Biochemist: This site on ubiquitin from Sulfolobaceae mixes charged side chains, exposed backbone and hydrophobic patches. How does an antibody Fv cover such a surface while compensating the polar groups for the water they lose?

The target sequence: MVKIVFEGPLSRQYGKSVEIYENSFYSIKAKLKDLGILNEKDEVKPGYIVLVGDKDIRLFTDDERVLFNNEIRVIPINHGG

The starting Fv, numbered sequentially along each chain: VH: EVKLEESGGGLVQPGGSMKLSCATSGFNGGDHPMDWVRQSPEKGLEWVAEILSAAYNSATYYAESVKGRFTISRDDSKRRVYLQMNTLRAEDTGIYYCTGDGEDPYALEYWGQGTLVTVSA VL: DVVMTQTPLSLPVSLGNQASISCRSSQSRLDDLGQSLLHWYLQKPGQSPKLLIYKADERDSGVPDRFSGSGSGTDFTLKISRVEAEDLGVYFCSQAHNWVLTFGSGTKLEIK

Computed backbone of the complex, before any changes:
């Protein structure tokens, strides 16, 4: 089981975490798409950073699995004005 | 037990600068987002700024009324959160609270006692 | 800009009676899928605000069951079934829109 963990603005919208029963990046990206964080092409939308531990999610392929002690974190980027 | 204690308030002239500090205890250092909220008779409670934990790159967010003039920061080794306030205006006058979320709920569960900032000629 | 409107602004009440406080948001979130992250705070005289109700209807730890919250969308209500002297103070609602937190104007609960 893997968690997507939120702080600040997104925790107010989604709660502090969302649980995913599978640990594949395919399943994680499907959930992020449901939350509106990825676009229809499974790309991270402008205005977000998605981390796996301390590394960007884009460094991983879909058939890789999340390491036992890693969490998925989403950071909204504050655009100017 | 979580405790938040603000300091650094006082009297300042318009256009001046001031730095507020919040001592935190009972938290696991930088594991929590922290917020500043101010209160004035004219505007009531007004959210000012937020800084996320280091696990979220200490990302910062500001109310439009203070953007470009105020900077929130943290030093987790000292268990402190700061608010640097520049180009102060009369409308910045108020009691400034340091606040933190709890384990659950998602709201501002912890509040300090507040520190008064008065911006007056 | 989101505006949170509370009514009444002042609510005199006799001890033991029921009190009801309304909070209305000026804007419904278009992509808010039904979870209302509206919170209620009580600020007693001379004190900082203190969380009372979160997510519209969940009592914070230690809050008596005479406090109840309800509502969804743009309209929310806080009820106190039997007001006690320790309930006096100013009640604030709050809600987030994007990354911005907005607080209501406050409702002062006072004894007749």
């Amino acid at each position: 089981m893997v968690k997507i963990v939120f702080e600040g603005p997104l925790s107010r919208q989604y709660g502090k975490s969302v649980e995913i029963y599978e640990n594949s990046f395919y399943s994680i990206k499907a959930k992020l798409k449901d939350l509106g964080i990825l676009n229809e092409k499974d790309e991270v939308k402008p205005g977000y950073i998605v981390l796996v531990g301390d590394k960007d999610i884009r460094l991983f392929t879909d058939d890789e699995r999340v390491l036992f002690n890693n969490e998925i974190r989403v950071i909204p980027i504050n655009h100017g004005g | 037990e979580v405790k938040l204690e603000e300091s650094g308030g006082g009297l300042v002239q318009p256009g001046g600068s001031m730095k507020l500090s919040c001592a935190t205890s009972g938290f696991n250092g930088g594991d929590h987002p922290m917020d500043w909220v101010r209160q004035s008779p004219e505007k009531g409670l007004e959210w000012v700024a937020e800084i996320l934990s280091a696990a979220y790159n200490s990302a910062t967010y500001y109310a439009e009324s203070v953007k470009g003039r105020f900077t929130i920061s943290r030093d987790d080794s000292k268990r402190r959160v700061y608010l640097q306030m520049n180009t102060l205006r009369a409308e910045d006058t108020g009691i400034y609270y340091c606040t933190g979320d709890g384990e659950d709920p998602y709201a501002l569960e912890y509040w300090g006692q507040g520190t008064l900032v008065t911006v007056s000629a | 800009d989101v505006v949170m409107t509370q009514t009444p602004l002042s609510l005199p009440v006799s001890l033991g009676n029921q009190a009801s406080i309304s909070c209305r948001s000026s804007q419904s979130r278009l992509d808010d899928l039904g979870q209302s992250l509206l919170h209620w705070y009580l600020q007693k005289p001379g004190q900082s605000p203190k969380l009372l109700i979160y997510k519209a209807d969940e009592r914070d730890s230690g809050v008596p069951d005479r406090f109840s919250g309800s509502g969804s969308g743009t309209d929310f209500t806080l009820k106190i079934s039997r007001v006690e002297a320790e309930d006096l103070g100013v009640y604030f609602c709050s809600q987030a829109h994007n990354w911005v937190l907005t607080f209501g104007s406050g409702t002062k609960l006072e004894i007749k």

Structural biologist: All structures and binding effects here are computed, not measured, and may be mistaken. Initially, the heavy-chain CDR-H2 loop lies against target Glu7, Arg73 and Ile75, while heavy-chain Asp35 and Glu50 form salt bridges with target Arg12. The light chain meets target Pro9, Arg12 and Gln13. Each round is compared with the reference, the best design so far.

Biochemist: Should I expect heavy-chain Asp31 to Leu to boost binding?

Structural biologist: No, expect a steep decline. This CDR-H1 aspartate only grazes target Glu7, yet with leucine the complex cannot be modelled reliably. So faint a contact doesn't explain the loss.

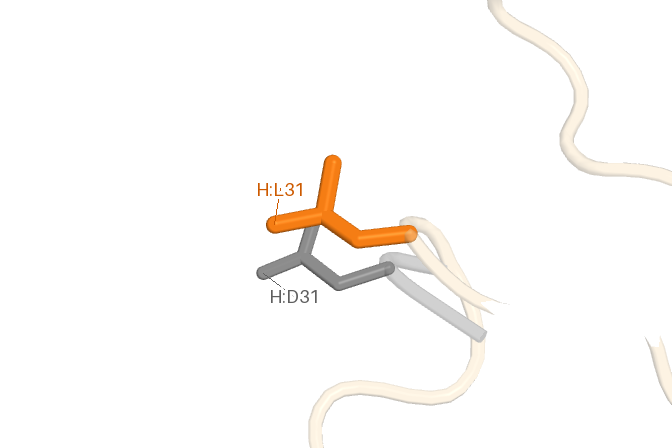
Heavy-chain Asp31 to Leu, with no target residue near enough to draw; close-ups show old side chains gray, new ones orange and target residues blue. Here and below, any dashes link polar atoms that lie close in one sampled model; some don't hold up in repeat predictions, and the text doesn't count them.

Biochemist: For tighter binding, is it worth synthesizing heavy-chain Ser53 to Asn, Ala55 to Gly and Tyr56 to Ala together?

Structural biologist: No, predicted binding is far worse. In the reference, Ser53 hydrogen-bonds to target Glu7, Ala55 touches target Arg73, and Tyr56 rests against target Phe6, Glu7, Arg73 and Ile75. The variant has no dependable placement, perhaps because it strips away so much CDR-H2 surface.

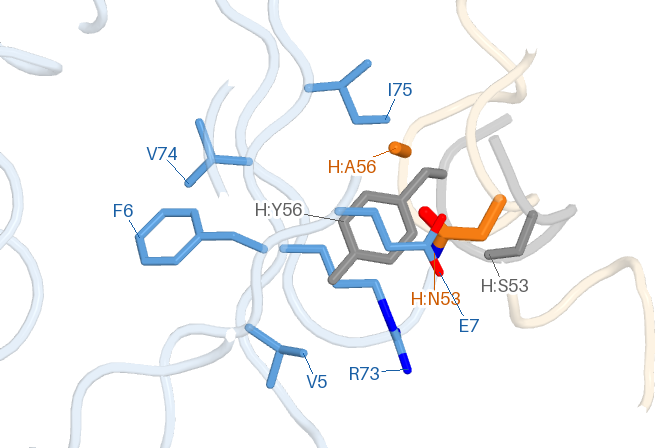
Heavy-chain Tyr56 to Ala and Ser53 to Asn, beside target Phe6, Glu7, Arg73 and Ile75.

Biochemist: What does heavy-chain Ser53 to Asn do alongside light-chain Trp99 to Tyr and Leu101 to Tyr?

Structural biologist: It weakens predicted binding greatly. The original residues meet target Glu7, Pro9 and Arg12, respectively. Where their replacements sit is uncertain, and I can't separate their effects.

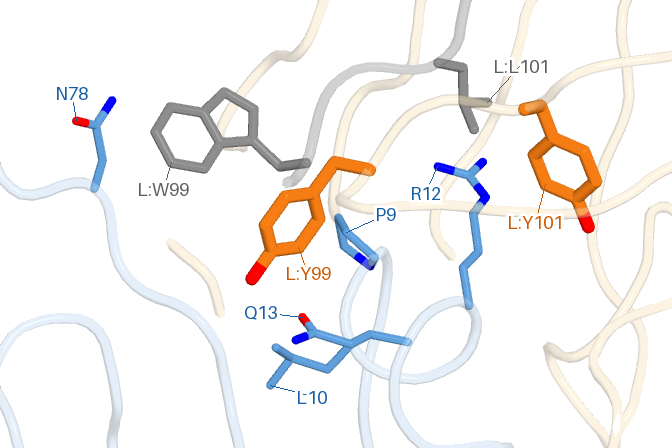
Light-chain Trp99 to Tyr and Leu101 to Tyr, near target Pro9, Arg12 and Gln13.

Biochemist: Should I expect a boost from light-chain Asp31 to Asn?

Structural biologist: Yes, a boost is predicted, and this becomes the reference. The CDR-L1 aspartate has no steady contact, whereas asparagine hydrogen-bonds to the backbone of target Arg12 and touches target Gln13. Its amide can donate a hydrogen bond where a carboxylate cannot, which plausibly explains the gain. Light-chain Leu33 also picks up target Tyr14, although heavy-chain Asp35 and light-chain Ala96 let go of target Arg12.

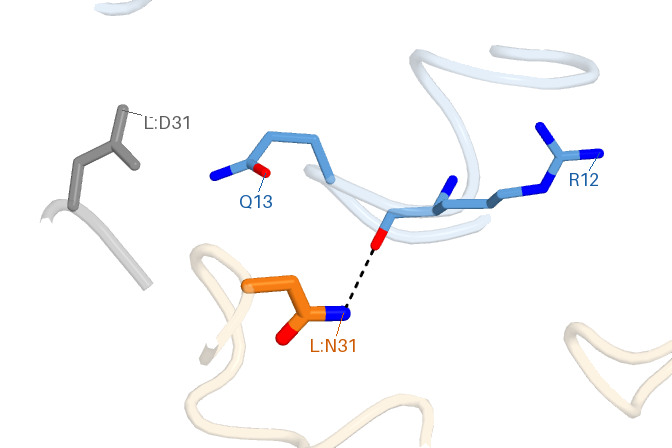
Light-chain Asp31 to Asn, beside target Arg12 and Gln13.

Biochemist: Is a variant with heavy-chain Asn28 to Thr, Pro33 to Asn and Tyr56 to Phe worth making?

Structural biologist: No, it is expected to bind far worse. Asn28 has no lasting contact, but Pro33 leans on target Glu7 and Tyr56 hydrogen-bonds to the backbone of target Val5. No trustworthy arrangement emerges to show which substitution matters.

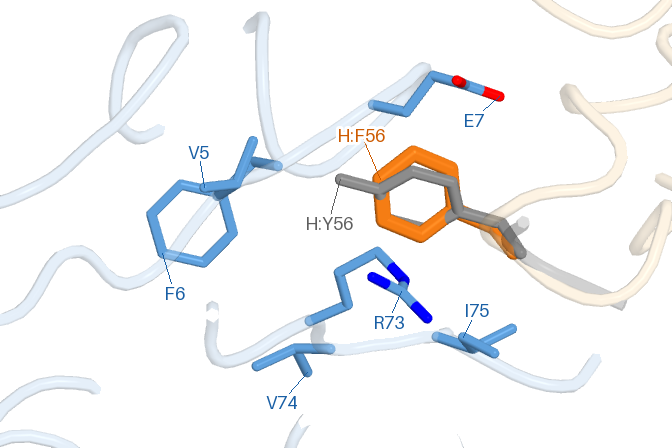
Heavy-chain Tyr56 to Phe, among target Val5, Glu7, Arg73 and Ile75.

Biochemist: What do light-chain Asp60 to Leu, His97 to Asn and Leu101 to Gln do to binding?

Structural biologist: They strengthen it in the prediction, and all three enter the reference. In CDR-L3, Asn97 hydrogen-bonds through its backbone to target Arg12, where histidine has no stable contact. Position 101 still only brushes that arginine, and position 60 has no regular partner either way. The new bond may help, but no substitution earns the credit alone.

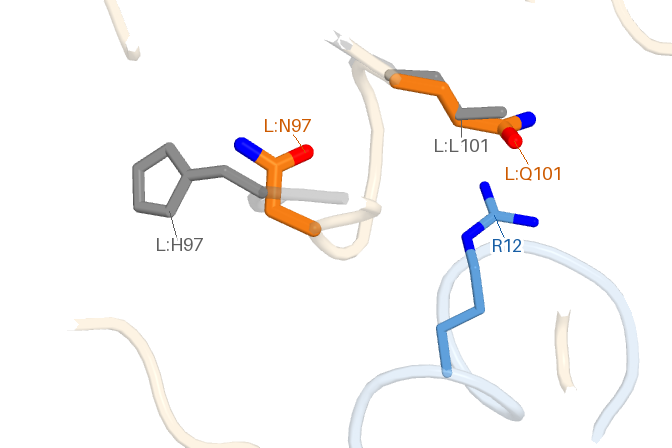
Light-chain His97 to Asn and Leu101 to Gln, around target Arg12.

Biochemist: Is heavy-chain Tyr56 to Lys likely to improve binding?

Structural biologist: No, expect a large drop. The ring spans target Val5, Phe6, Glu7, Arg73 and Ile75, and lysine yields no convincing complex. Pairing with target Glu7 is conceivable, but a flexible chain probably cannot replace that broad, flat surface.

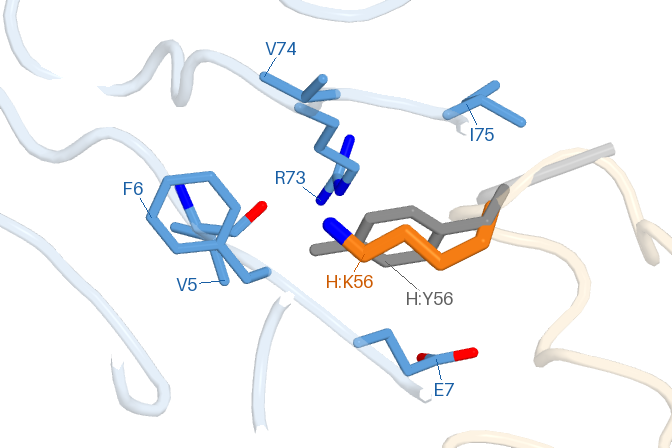
Heavy-chain Tyr56 to Lys, near target Glu7, Arg73 and Ile75.

Biochemist: Would you synthesize heavy-chain Asn57 to Leu and Tyr106 to Val with light-chain Asn98 to Ser?

Structural biologist: Yes, tighter binding is predicted, and this trio carries forward. Asn57 touches only target Ile75, while leucine reaches target Ile49, Leu51 and Ile75, matching hydrocarbon to hydrocarbon. Val106 gives up target Ser11 and Gly15, and Ser98 gives up target Pro9 and Gln13; both just skim target Arg12. Heavy-chain Pro105 gains target Lys16. Leucine is a plausible contributor, though this round doesn't isolate it.

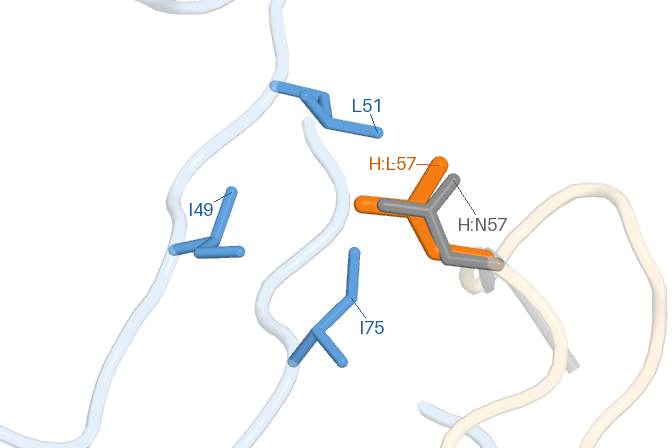
Heavy-chain Asn57 to Leu, facing target Ile49, Leu51 and Ile75.

Biochemist: How does heavy-chain Tyr56 to Ile affect binding?

Structural biologist: Computed binding falls sharply, and no clear binding mode remains. Isoleucine is hydrophobic, but its short, branched shape presumably cannot stretch from target Val5 to Arg73 as the ring does.

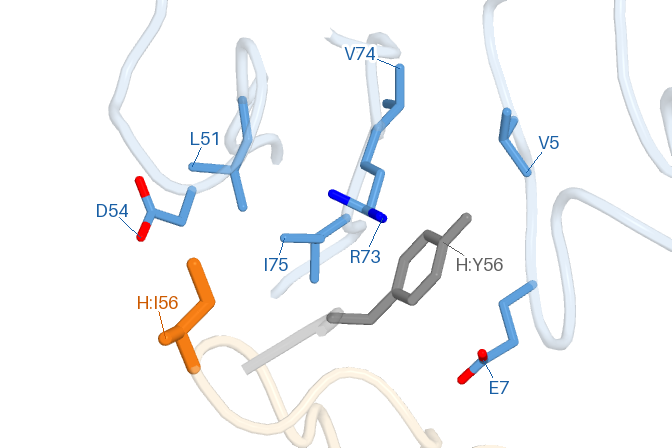
Heavy-chain Tyr56 to Ile, among target Val5, Glu7, Arg73 and Ile75.

Biochemist: Should I expect a gain from heavy-chain Glu50 to Asp?

Structural biologist: No, expect a decline. Glutamate forms a salt bridge with target Arg12, while aspartate holds no steady contact. The charge is the same, so it apparently falls one methylene short. Heavy-chain Leu57 also loses target Ile49, though heavy-chain Tyr61 gains target His79.

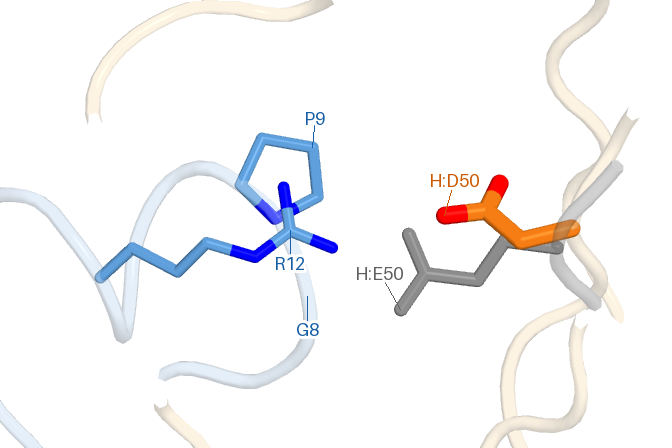
Heavy-chain Glu50 to Asp, near target Gly8, Pro9 and Arg12.

Biochemist: Does heavy-chain Glu50 to Phe and Leu52 to Tyr, plus light-chain Asn31 to Asp, merit synthesis?

Structural biologist: No, predicted binding is much weaker. These substitutions remove the salt bridge to target Arg12 and the amide that bonds to its backbone, and add bulk beside target Glu7. Any of these could hurt, and the new geometry is too uncertain to say which.

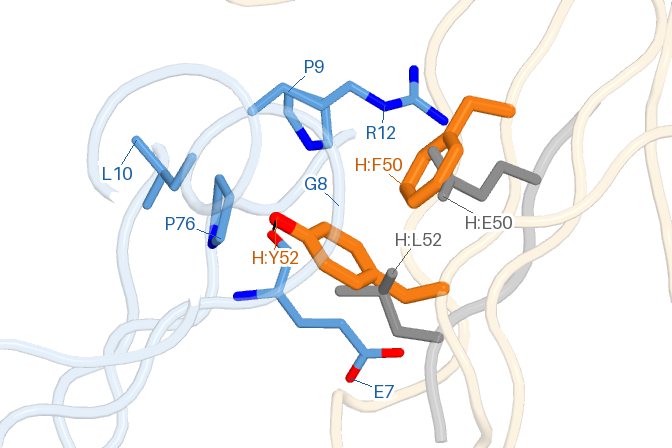
Heavy-chain Leu52 to Tyr and Glu50 to Phe, near target Glu7, Pro9 and Arg12.

Biochemist: What happens with heavy-chain Glu50 to Tyr plus light-chain Leu33 to Thr and Trp99 to Tyr?

Structural biologist: Modelled binding weakens severely, with no credible fit. Again the acid facing target Arg12 disappears, while smaller residues replace the leucine on target Tyr14 and the tryptophan on target Pro9, Pro76 and His79. Lost charge pairing and lost packing may both contribute.

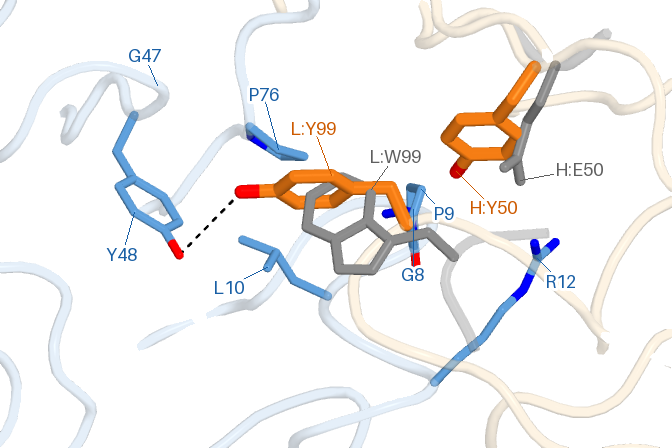
Light-chain Trp99 to Tyr and heavy-chain Glu50 to Tyr, near target Pro9, Arg12 and Pro76.

Biochemist: Would light-chain Asp32 to Phe boost binding?

Structural biologist: No, a decline is predicted. Both residues make a backbone-to-backbone hydrogen bond with target Gln13 and lie against target Tyr14, so the contacts leave this loss unexplained.

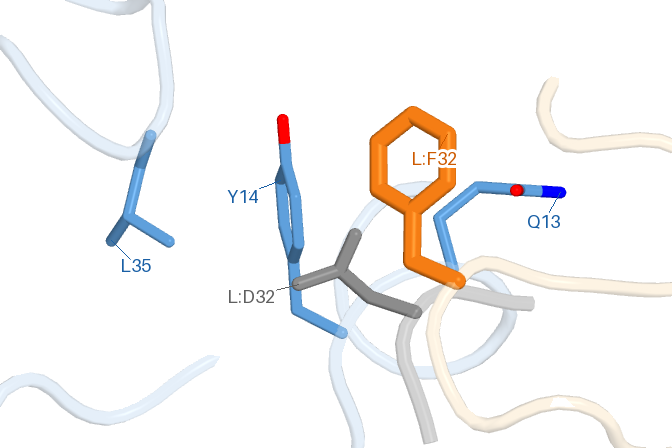
Light-chain Asp32 to Phe, beside target Gln13, Tyr14 and Leu35.

Biochemist: Is heavy-chain Tyr56 to Phe, on its own, worth making for tighter binding?

Structural biologist: Probably not; predicted binding is about the same, so tyrosine stays. Phenylalanine loses the hydrogen bond to target Val5 but keeps the ring's packing, suggesting that the hydroxyl is dispensable. Heavy-chain Ala55 adds a backbone hydrogen bond to target Arg73, and light-chain Asp32 touches target Gln13. The earlier loss with Phe56 thus probably involves its companion substitutions, though the reference differs.

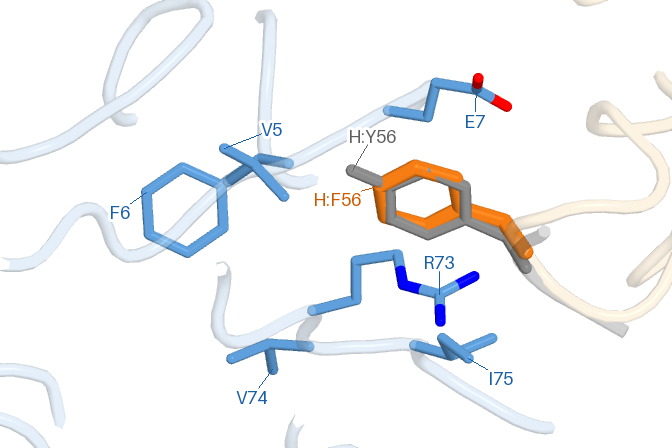
Heavy-chain Tyr56 to Phe, against target Val5, Phe6, Glu7, Arg73 and Ile75.

Biochemist: What does heavy-chain Leu57 to Gly do to binding?

Structural biologist: It is predicted to weaken it greatly. This position's packing against target Ile49, Leu51 and Ile75 vanishes, and a new backbone hydrogen bond from heavy-chain Ala55 to target Arg73 doesn't compensate. That supports a role for leucine on the hydrophobic patch, although glycine may also loosen the loop.

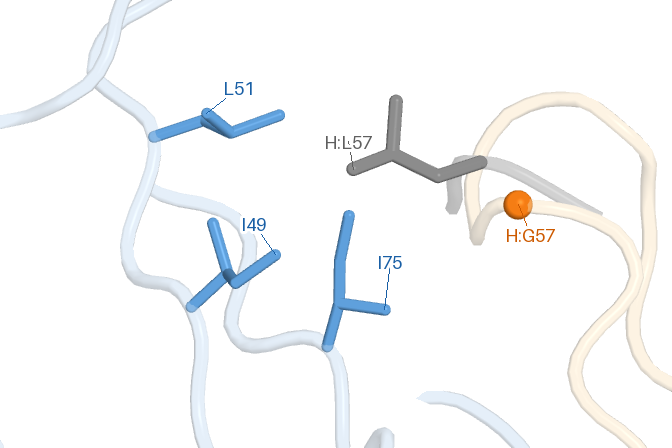
Heavy-chain Leu57 to Gly, opposite target Ile49, Leu51 and Ile75.

Biochemist: Should I expect light-chain Asp32 to Tyr to help?

Structural biologist: No, expect little change, and the reference stands. Tyrosine keeps the contacts with target Gln13 and Tyr14, reaches target Leu35 and hydrogen-bonds to target Asp34. Those additions may just offset whatever penalty phenylalanine pays here.

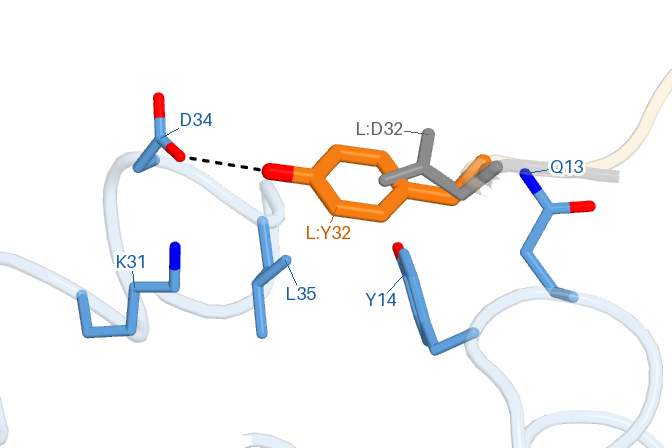
Light-chain Asp32 to Tyr, near target Gln13, Tyr14, Asp34 and Leu35.

Biochemist: Is heavy-chain Leu52 to Val worth synthesizing?

Structural biologist: No, it is expected to bind worse. Valine still touches target Glu7, but contacts shift elsewhere. Heavy-chain Leu57 loses target Ile49 and heavy-chain Glu103 loses its backbone bond to target Lys16, while new contacts form with target Gly8 and Gly15. The shorter side chain may change how the Fv sits.

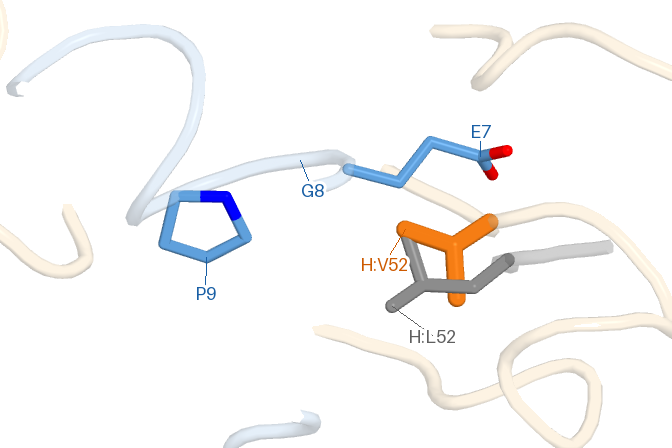
Heavy-chain Leu52 to Val, beside target Glu7, Gly8 and Pro9.

Biochemist: What is the effect of heavy-chain Tyr56 to Thr?

Structural biologist: Predicted binding is far weaker. Threonine retains target Glu7 and Ile75 but loses target Val5, Phe6 and Arg73. Target Glu7 also loses its packing with heavy-chain Pro33 and Leu52 and its bond to the backbone of heavy-chain Ser53, so the ring seems to help position its neighbours.

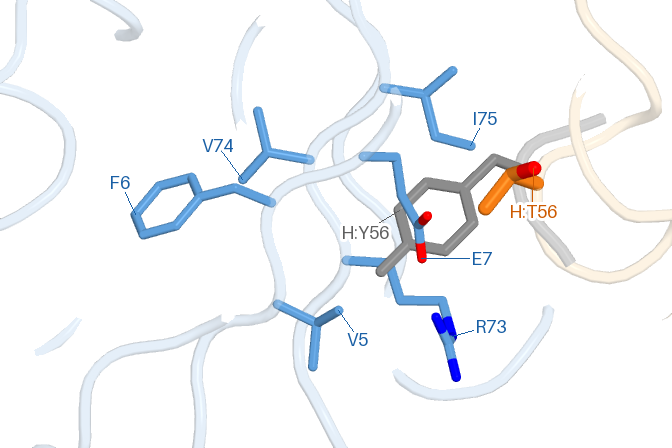
Heavy-chain Tyr56 to Thr, among target Val5, Glu7, Arg73 and Ile75.

Biochemist: Which design comes out best overall?

Structural biologist: The one carrying heavy-chain Leu57 and Val106 with light-chain Asn31, Leu60, Asn97, Ser98 and Gln101. It is predicted to bind far better than the start, and its interface is modelled with confidence.

Its sequence: VH: EVKLEESGGGLVQPGGSMKLSCATSGFNGGDHPMDWVRQSPEKGLEWVAEILSAAYLSATYYAESVKGRFTISRDDSKRRVYLQMNTLRAEDTGIYYCTGDGEDPVALEYWGQGTLVTVSA VL: DVVMTQTPLSLPVSLGNQASISCRSSQSRLNDLGQSLLHWYLQKPGQSPKLLIYKADERLSGVPDRFSGSGSGTDFTLKISRVEAEDLGVYFCSQANSWVQTFGSGTKLEIK

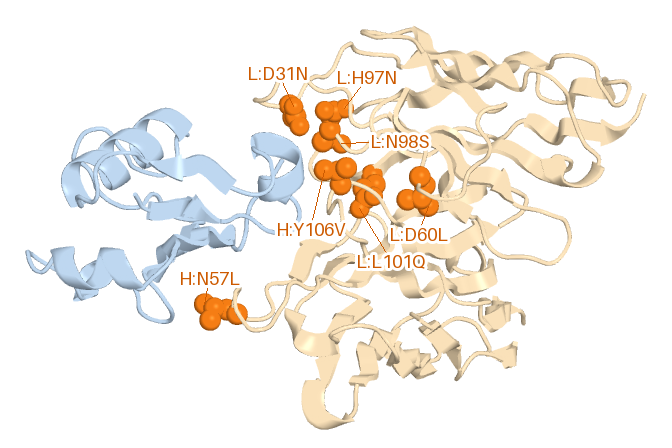
The final complex, with target pale blue, binder pale orange and side chains that differ from the start as orange spheres.

Biochemist: So what does this target want from a binder?

Structural biologist: The predictions favor an aromatic ring, Tyr or Phe, at heavy-chain 56, spanning target Val5, Phe6, Glu7, Arg73 and Ile75. Beside it, they favor leucine at heavy-chain 57 on target Ile49, Leu51 and Ile75, and leucine over valine at heavy-chain 52. Target Arg12 appears best served by a long acid, heavy-chain Glu50, at its side chain and a hydrogen-bond donor, light-chain Asn31, at its backbone. Heavy-chain Pro33 and Ser53 and light-chain Leu33 and Trp99 seem worth keeping, though they change only in combinations.

The predictions disfavor nonaromatic residues at heavy-chain 56, shorter side chains at heavy-chain 50, 52 or 57, leucine at heavy-chain 31 and phenylalanine at light-chain 32. Matching charge or hydrophobicity seems to pay only when the side chain also has the shape and reach to meet its partner.